The target is a bacterial type II restriction endonuclease, a kind of enzyme that cuts DNA. Its binding site is mostly helical, with adjoining loops, and mixes hydrophobic and polar side chains.

Target sequence: MNSDLNDLIDKYRSDNESVFNTWFINNDERLKAFRSIRRGVQSVINDIKNKEFGNDYKGSSLEFVLNCITEQKQVFIGASHAFYWKPKLRIPDIYENEENKMSFGQFLENCFAAKNEEQILKEIINLDEKKIKGLGPAVANILYFLHPEIIPPFNTAIVNGFNHLFKEKVKLGSWTEYLRMREVILQKTISIKNHCQKI

The binder is a 79-residue minibinder that meets this site with two helices.

Starting sequence: MMTLAQLLTPETATRMLFFPLTQAIGAIGALRMVRRSGSGRRERRRAERAAERQIARYLAAMAEVLDASEERQRRERRR

Predicted structure:
Amino acid sequence: MNSDLNDLIDKYRSDNESVFNTWFINNDERLKAFRSIRRGVQSVINDIKNKEFGNDYKGSSLEFVLNCITEQKQVFIGASHAFYWKPKLRIPDIYENEENKMSFGQFLENCFAAKNEEQILKEIINLDEKKIKGLGPAVANILYFLHPEIIPPFNTAIVNGFNHLFKEKVKLGSWTEYLRMREVILQKTISIKNHCQKI
Amino acid sequence: MMTLAQLLTPETATRMLFFPLTQAIGAIGALRMVRRSGSGRRERRRAERAAERQIARYLAAMAEVLDASEERQRRERRR
Repeated sequence: MNSDLNDLIDKYRSDNESVFNTWFINNDERLKAFRSIRRGVQSVINDIKNKEFGNDYKGSSLEFVLNCITEQKQVFIGASHAFYWKPKLRIPDIYENEENKMSFGQFLENCFAAKNEEQILKEIINLDEKKIKGLGPAVANILYFLHPEIIPPFNTAIVNGFNHLFKEKVKLGSWTEYLRMREVILQKTISIKNHCQKI
Repeated sequence: MMTLAQLLTPETATRMLFFPLTQAIGAIGALRMVRRSGSGRRERRRAERAAERQIARYLAAMAEVLDASEERQRRERRR
């Protein structure tokens, strides 16, 4: 394991496409998909706030967002490696329920404007408490594009990899399970940080 | 322009490593699923290369953070 790690590091330092050699890669190319999805999320927020969202999924601004996320092959070149497997996204119960529609719009607006992890986690807990069908943890796949540095996606691939690597049994379908997975990943990055300080 | 060593904080280091780690986890999961699905050799090889690349990117990011941390500590000792 340690010798395999050292060999991989040496190989990667000689790789012209490694992070070591490509630190200066232009972020605009990597973020084109992020920009499209972020603009789509803003359109959903605005449509809901202006009472222009309507009652039909087809043709809605949310359909655009979910399609962009699921159809990564062309839109996400260089931006979304976490979606090596298409996520299963649900149509939320917001189209004929104005209270749910407004709750979702406010959730998205607050997450879009969030400046720290605590604000996003609070919004997730508040949303989960409303028990709106279709607004379970699959919504994390939207939040990932808003804050990829602190919010992991939640699809079959990430859960399979996580359970294998961390000897866990997280299941799709629960915000509680999602948040537990995220906390374990965060603790791993914190453990690496503590090692850096020790050196 | 500020160097990585000048920008490095515990929070910055965490954010630099969280994204590559989640990419590697996802790529490993996808490889495992491709192997179980009976996918052809080309699809399995593509998934293997993706996982290998994301693991290497994570390790390289960690090495850069470690190098920057050592440089920062040397500078702080001089005050």

All structures here are computer models, and every effect on binding is predicted by scoring them, not measured. Mutations always refer to the binder, and each variant is compared with the working design, the best so far.

## Variant 1

Q: Binder Phe18 lies among target residues including Glu149, Pro152 and Ile185, Arg32 hydrogen-bonds to target Asn160 and His164, and Glu70 touches target Ile199. What does F18I+R32Y+E70Y do?

A: It ranks worse. Ile18 reaches less of the pocket, Tyr32 lacks the hydrogen bonds, and Tyr70 makes little contact. Any of these losses could contribute.

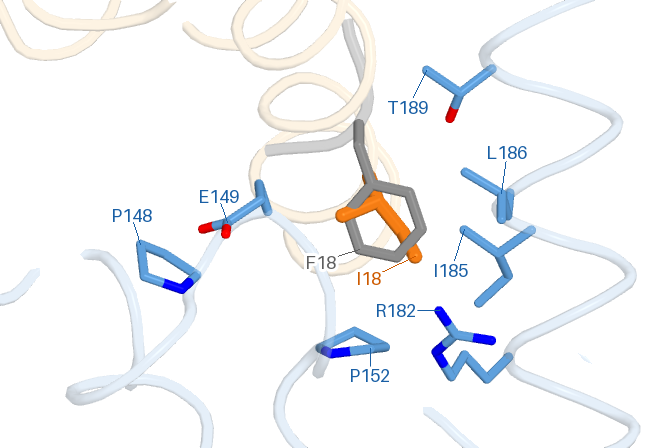
F18I near target Glu149, Pro152 and Ile185, with the old side chain gray, the new one orange and target residues blue. Here and below, any dashes link polar atoms that lie close in one sampled model; only those that persist from model to model count as bonds in the text.

## Variant 2

Q: Binder Thr14 grazes the target, Ile25 nestles against target Ile158, Phe162, Leu165 and Phe166, and Ala30 meets target Tyr84. How does T14I+I25M+A30L fare?

A: The modelled interface deteriorates sharply. Ile14 gains contacts and Leu30 keeps its partner, but Met25 loses target Ile158, Gly161 and Leu165. Methionine may fit this hydrophobic patch less well, though its effect is not isolated.

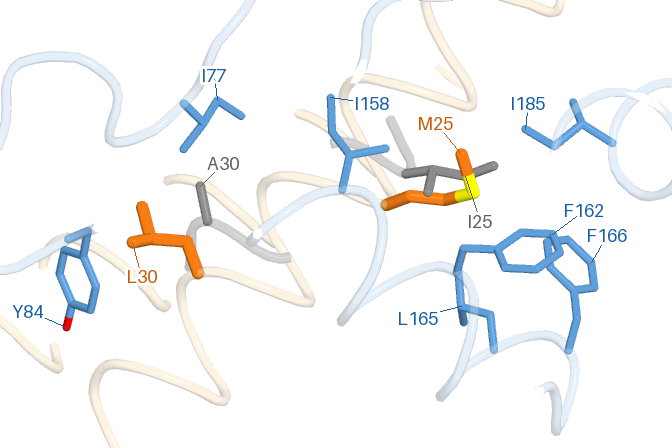
I25M and A30L with target Tyr84, Ile158, Phe162 and Phe166.

## Variant 3

Q: Binder Ala27 has no stable target contact. What follows from A27M?

A: It is predicted to impair binding. Met27 finds no partner either, while the binder shifts and its Ser69 loses a hydrogen bond, suggesting an indirect effect.

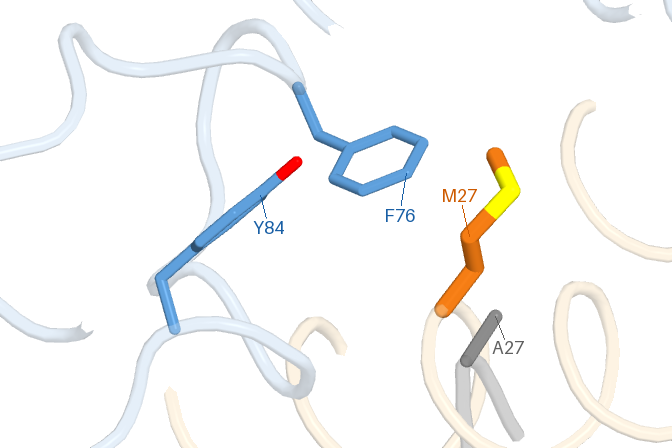
A27M with target Phe76 and Tyr84.

## Variant 4

Q: Binder Gln23 hydrogen-bonds to target Tyr144, Gly26 skims target Ala157 and Ile158, and Ser69 hydrogen-bonds to the backbone of target Cys196. What about Q23N+G26Q+S69D?

A: This variant ranks better and becomes the working design. Both hydrogen bonds disappear, but Gln26 forms one with target Asn155 and rests against target Ala82, Ala157 and Ile158. Binder Asp67 also gains a salt bridge to target Arg13. These gains may outweigh the losses, but no single mutation can be credited.

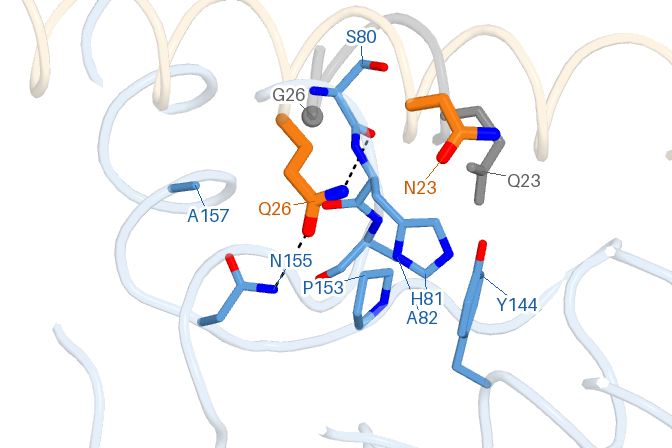
G26Q and Q23N with target Tyr144, Asn155 and Ala157.

## Variant 5

Q: Binder Arg15 forms a salt bridge with target Glu149, Ile25 occupies the hydrophobic patch, and Ala61 touches target Val19. How does R15H+I25D+A61M compare?

A: It is a far poorer predicted binder, and cannot be placed reliably on the target. Burying a charged aspartate among nonpolar side chains is a likely cause, perhaps compounded by removing the arginine.

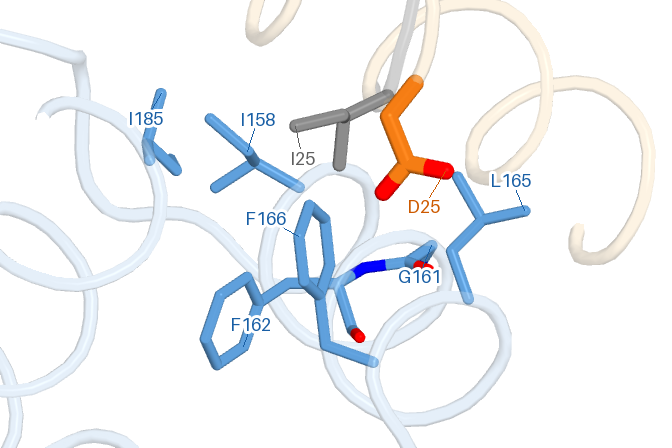
I25D laid onto the working design's pose, among target Ile158, Phe162, Leu165 and Phe166.

## Variant 6

Q: Binder Thr22 touches target Pro152 and Ile185, Gln26 hydrogen-bonds to target Asn155, and Ile28 meets target Leu165. What comes of T22F+Q26N+I28L?

A: It is far inferior by the score. Asn26 and Leu28 keep those partners, and Phe22 adds target Pro153 and Ile158, but binder Pro10, Leu17 and Phe18 lose contacts. The bulky ring may push the helix out of place.

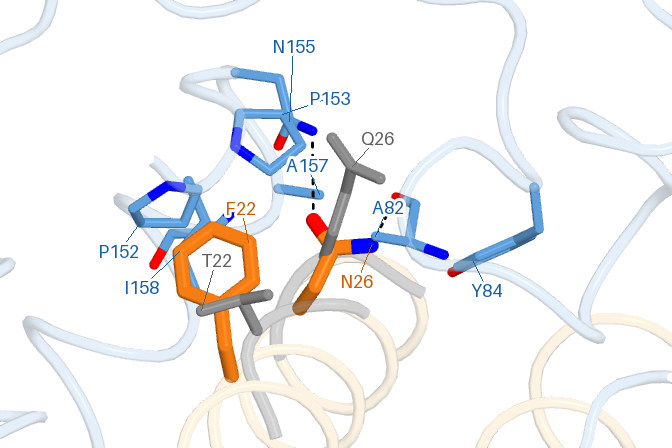
Q26N and T22F with target Pro152, Pro153, Asn155 and Ile158.

## Variant 7

Q: Binder Ser39 sits in a loop without lasting target contact. What does S39L do?

A: The modelled interface improves, and S39L joins the working design. Leu39 has no steady partner either, so its contacts do not explain the gain. The pose shifts, with binder Pro10 and Thr14 now hydrogen-bonding to target Lys193.

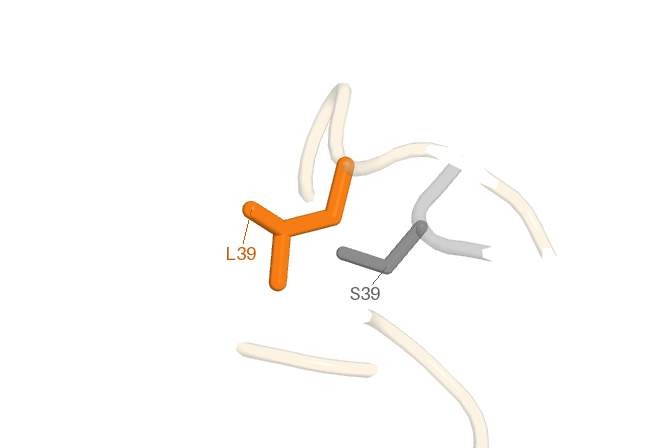
S39L, with no target residue close enough to draw.

## Variant 8

Q: Binder Thr14 hydrogen-bonds to target Lys193, Ala47 lacks a partner, and Gln54 brushes target Arg30. Where does T14Y+A47W+Q54F rank?

A: It ranks worse, although each ring finds contacts: Tyr14 with target Leu186, Trp47 with target Ile77, and Phe54 with target Trp23, Gln74 and Val75. The hydrogen bonds from binder Pro10 and Thr14 vanish, and accommodating so much bulk may cost more than it returns.

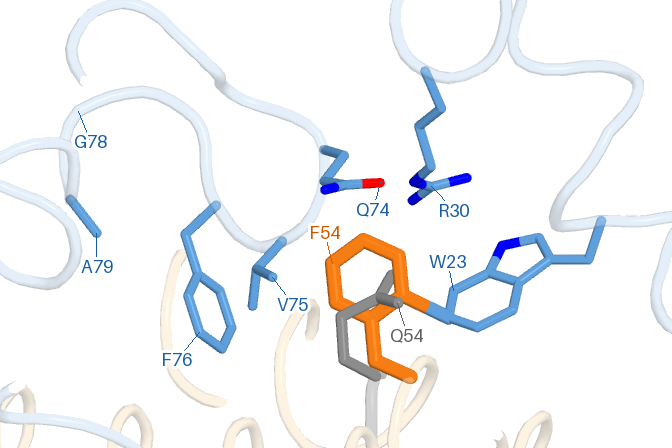
Q54F with target Trp23, Arg30, Gln74 and Val75.

## Variant 9

Q: Binder Thr14 holds target Lys193, Met16 touches target Tyr12 and Phe20, and Ala27 has no partner. What happens with T14L+M16Y+A27L?

A: Predicted binding is about the same, so the working design stays. Leu14 meets target Thr189 and Ile190, while Tyr16 and Leu27 make no stable contact. New salt bridges to target Glu149 and Lys193 may offset the losses.

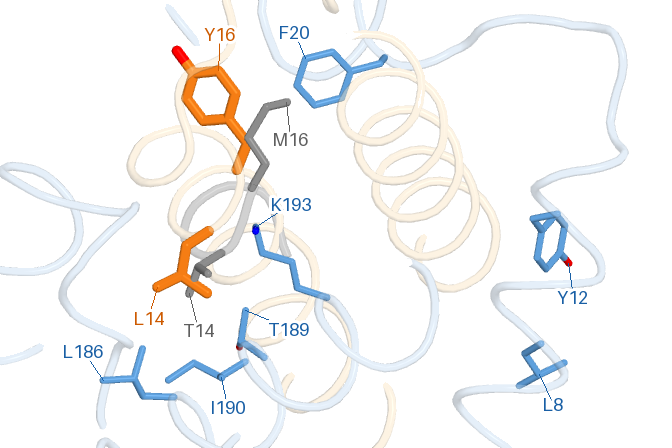
T14L and M16Y with target Tyr12, Phe20, Thr189 and Lys193.

## Variant 10

Q: Binder Phe19 lies against target Phe24, Tyr144 and Pro148, Ala30 grazes target Ala157, and Leu66 touches target Ile192 and Cys196. How does F19Y+A30Y+L66Y fare?

A: It ranks about level and is not kept. Tyr19 and Tyr66 hydrogen-bond to target Arg30 and His195 respectively, and Tyr30 meets target Gly78. The new bonds may only repay the cost of taking the hydroxyls out of water.

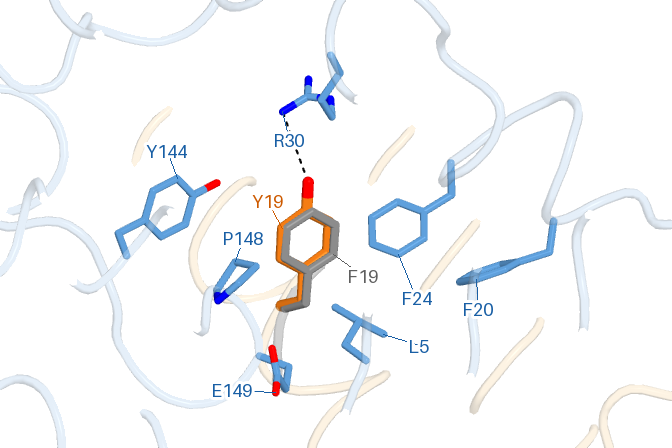
F19Y with target Phe24, Arg30, Tyr144 and Pro148.

## Variant 11

Q: Binder Ala30 and Ala47 make little or no contact, while Leu66 rests on target Ile192 and Cys196. What about A30L+A47G+L66A?

A: The score hardly moves, and the working design stands. Leu30 reaches target Ser80, Ala82 and Ala157, Gly47 remains free, and Ala66 loses target Ile192. The gain and loss may cancel.

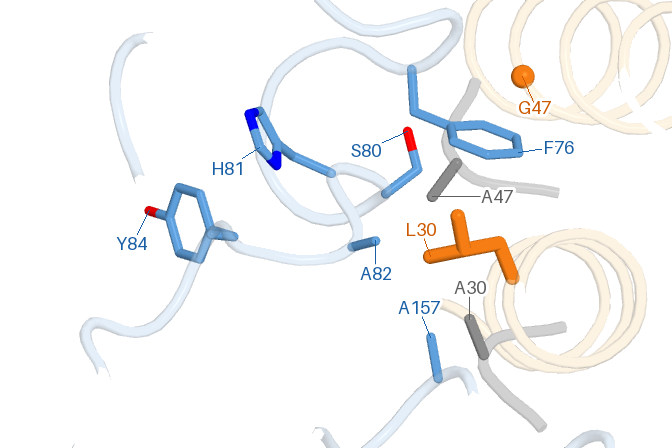
A30L and A47G with target Ser80, Ala82 and Ala157.

## Variant 12

Q: Binder Leu21 touches target Ile185, Lys188 and Thr189, Ala51 skims target Ser80, and Leu66 meets target Ile192 and Cys196. What does L21Y+A51E+L66F bring?

A: It gives a comparable predicted binder, which is not carried forward. Tyr21 extends to target Phe166 and Ile192, Phe66 adds target Lys193, and Glu51 scarcely makes contact. The rings seem to substitute for leucine without advantage.

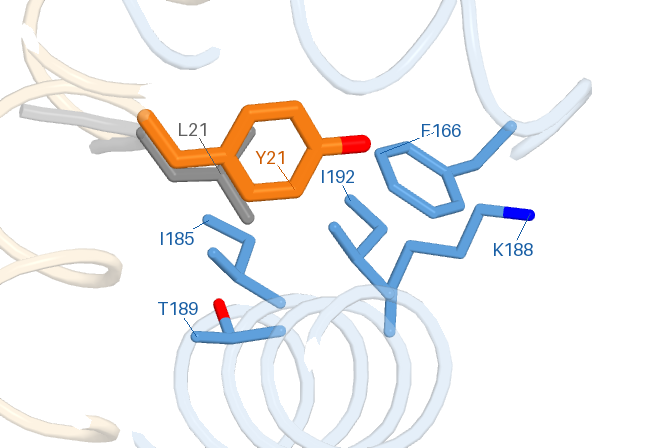
L21Y with target Phe166, Ile185, Lys188 and Ile192.

## Variant 13

Q: Binder Leu17 leans on target Lys193. What is the effect of L17I?

A: The ranking is essentially unchanged, and leucine stays. Ile17 keeps that contact and adds target Thr189, suggesting that either isomer suits this spot.

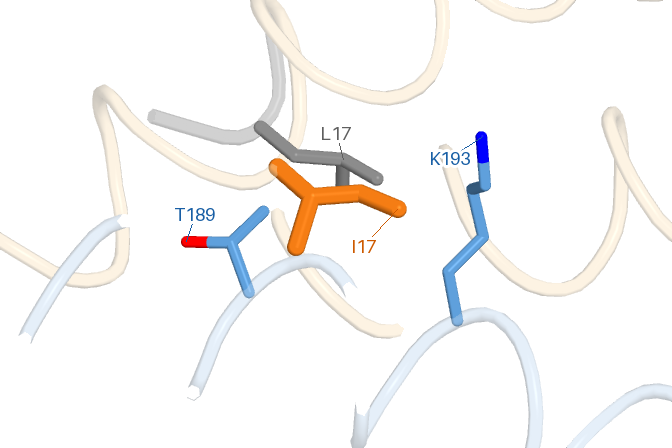
L17I with target Thr189 and Lys193.

## Variant 14

Q: Binder Gln26 contacts target Asn155, Ala157 and Ile158, while Ala27 and Ala47 have no partners. How does Q26G+A27T+A47R compare?

A: It roughly ties with the working design, which is retained. Gly26 gives up the hydrogen bond and most packing, and Thr27 and Arg47 add no contacts. Either Gln26 is dispensable or gains elsewhere, including a salt bridge to target Glu149, compensate.

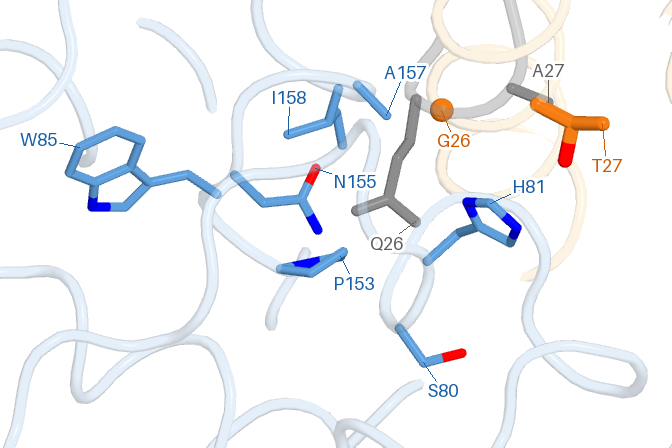
Q26G and A27T with target Asn155, Ala157 and Ile158.

## Variant 15

Q: Binder Phe18 fills its pocket by target Pro152, Leu21 lies along target Ile185, Lys188 and Thr189, and Gln54 brushes target Arg30. What results from F18G+L21R+Q54K?

A: It is predicted to impair binding greatly. Gly18 leaves the pocket nearly empty, Arg21 makes hydrogen bonds but brings charge against target Ile185 and Ile192, and Lys54 approaches the like-charged target Arg30. Losing the ring probably matters, though all three could contribute.

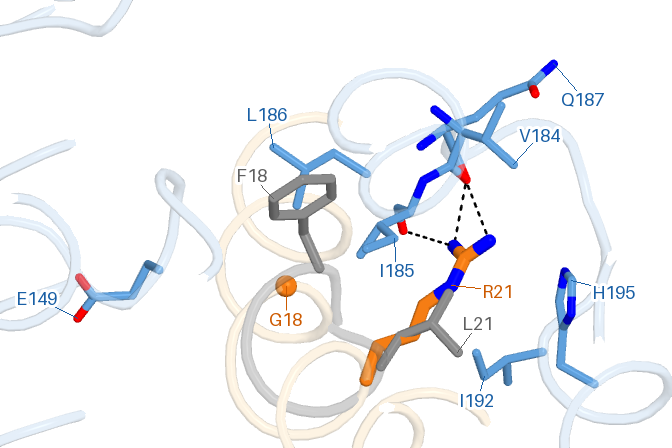
L21R and F18G with target Glu149, Ile185, Leu186 and Ile192.

## The final design

The best design carries Q23N+G26Q+S39L+S69D and ranks far better than the start, with a confidently predicted interface.

Final sequence: MMTLAQLLTPETATRMLFFPLTNAIQAIGALRMVRRSGLGRRERRRAERAAERQIARYLAAMAEVLDADEERQRRERRR

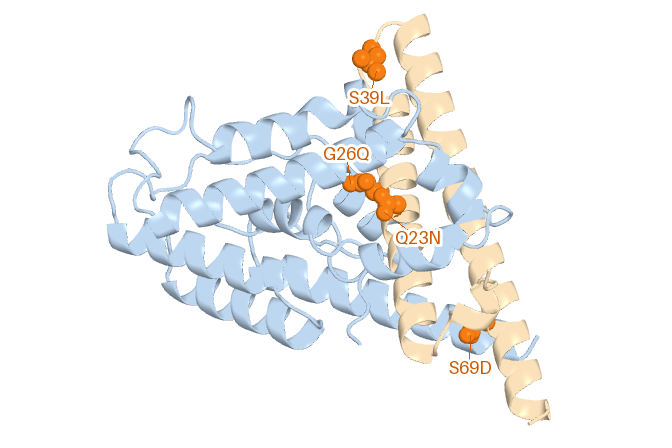
The final complex, with the target pale blue, the binder pale orange and side chains that differ from the start as orange spheres.

The predictions favor a hydrophobic face on the binder's first helix: aromatic Phe18 between target Pro152, Ile185 and Leu186, branched Ile25 against target Phe162, Leu165 and Phe166, compact Thr22, and leucine or tyrosine at 21. Around it, binder Arg32 hydrogen-bonds to target Asn160 and His164, and Asn23 to target Tyr144 in the final model. These preferences are inferred from combined mutations, whereas Leu39 helps on its own, apparently indirectly.

Binder positions 17, 19, 26, 30 and 66 tolerate some alternatives, and extra contacts alone do not ensure a better rank. The predictions argue against shrinking Phe18, placing charge at 21 or 25, crowding position 22, or adding large rings at 14, 47 and 54 together.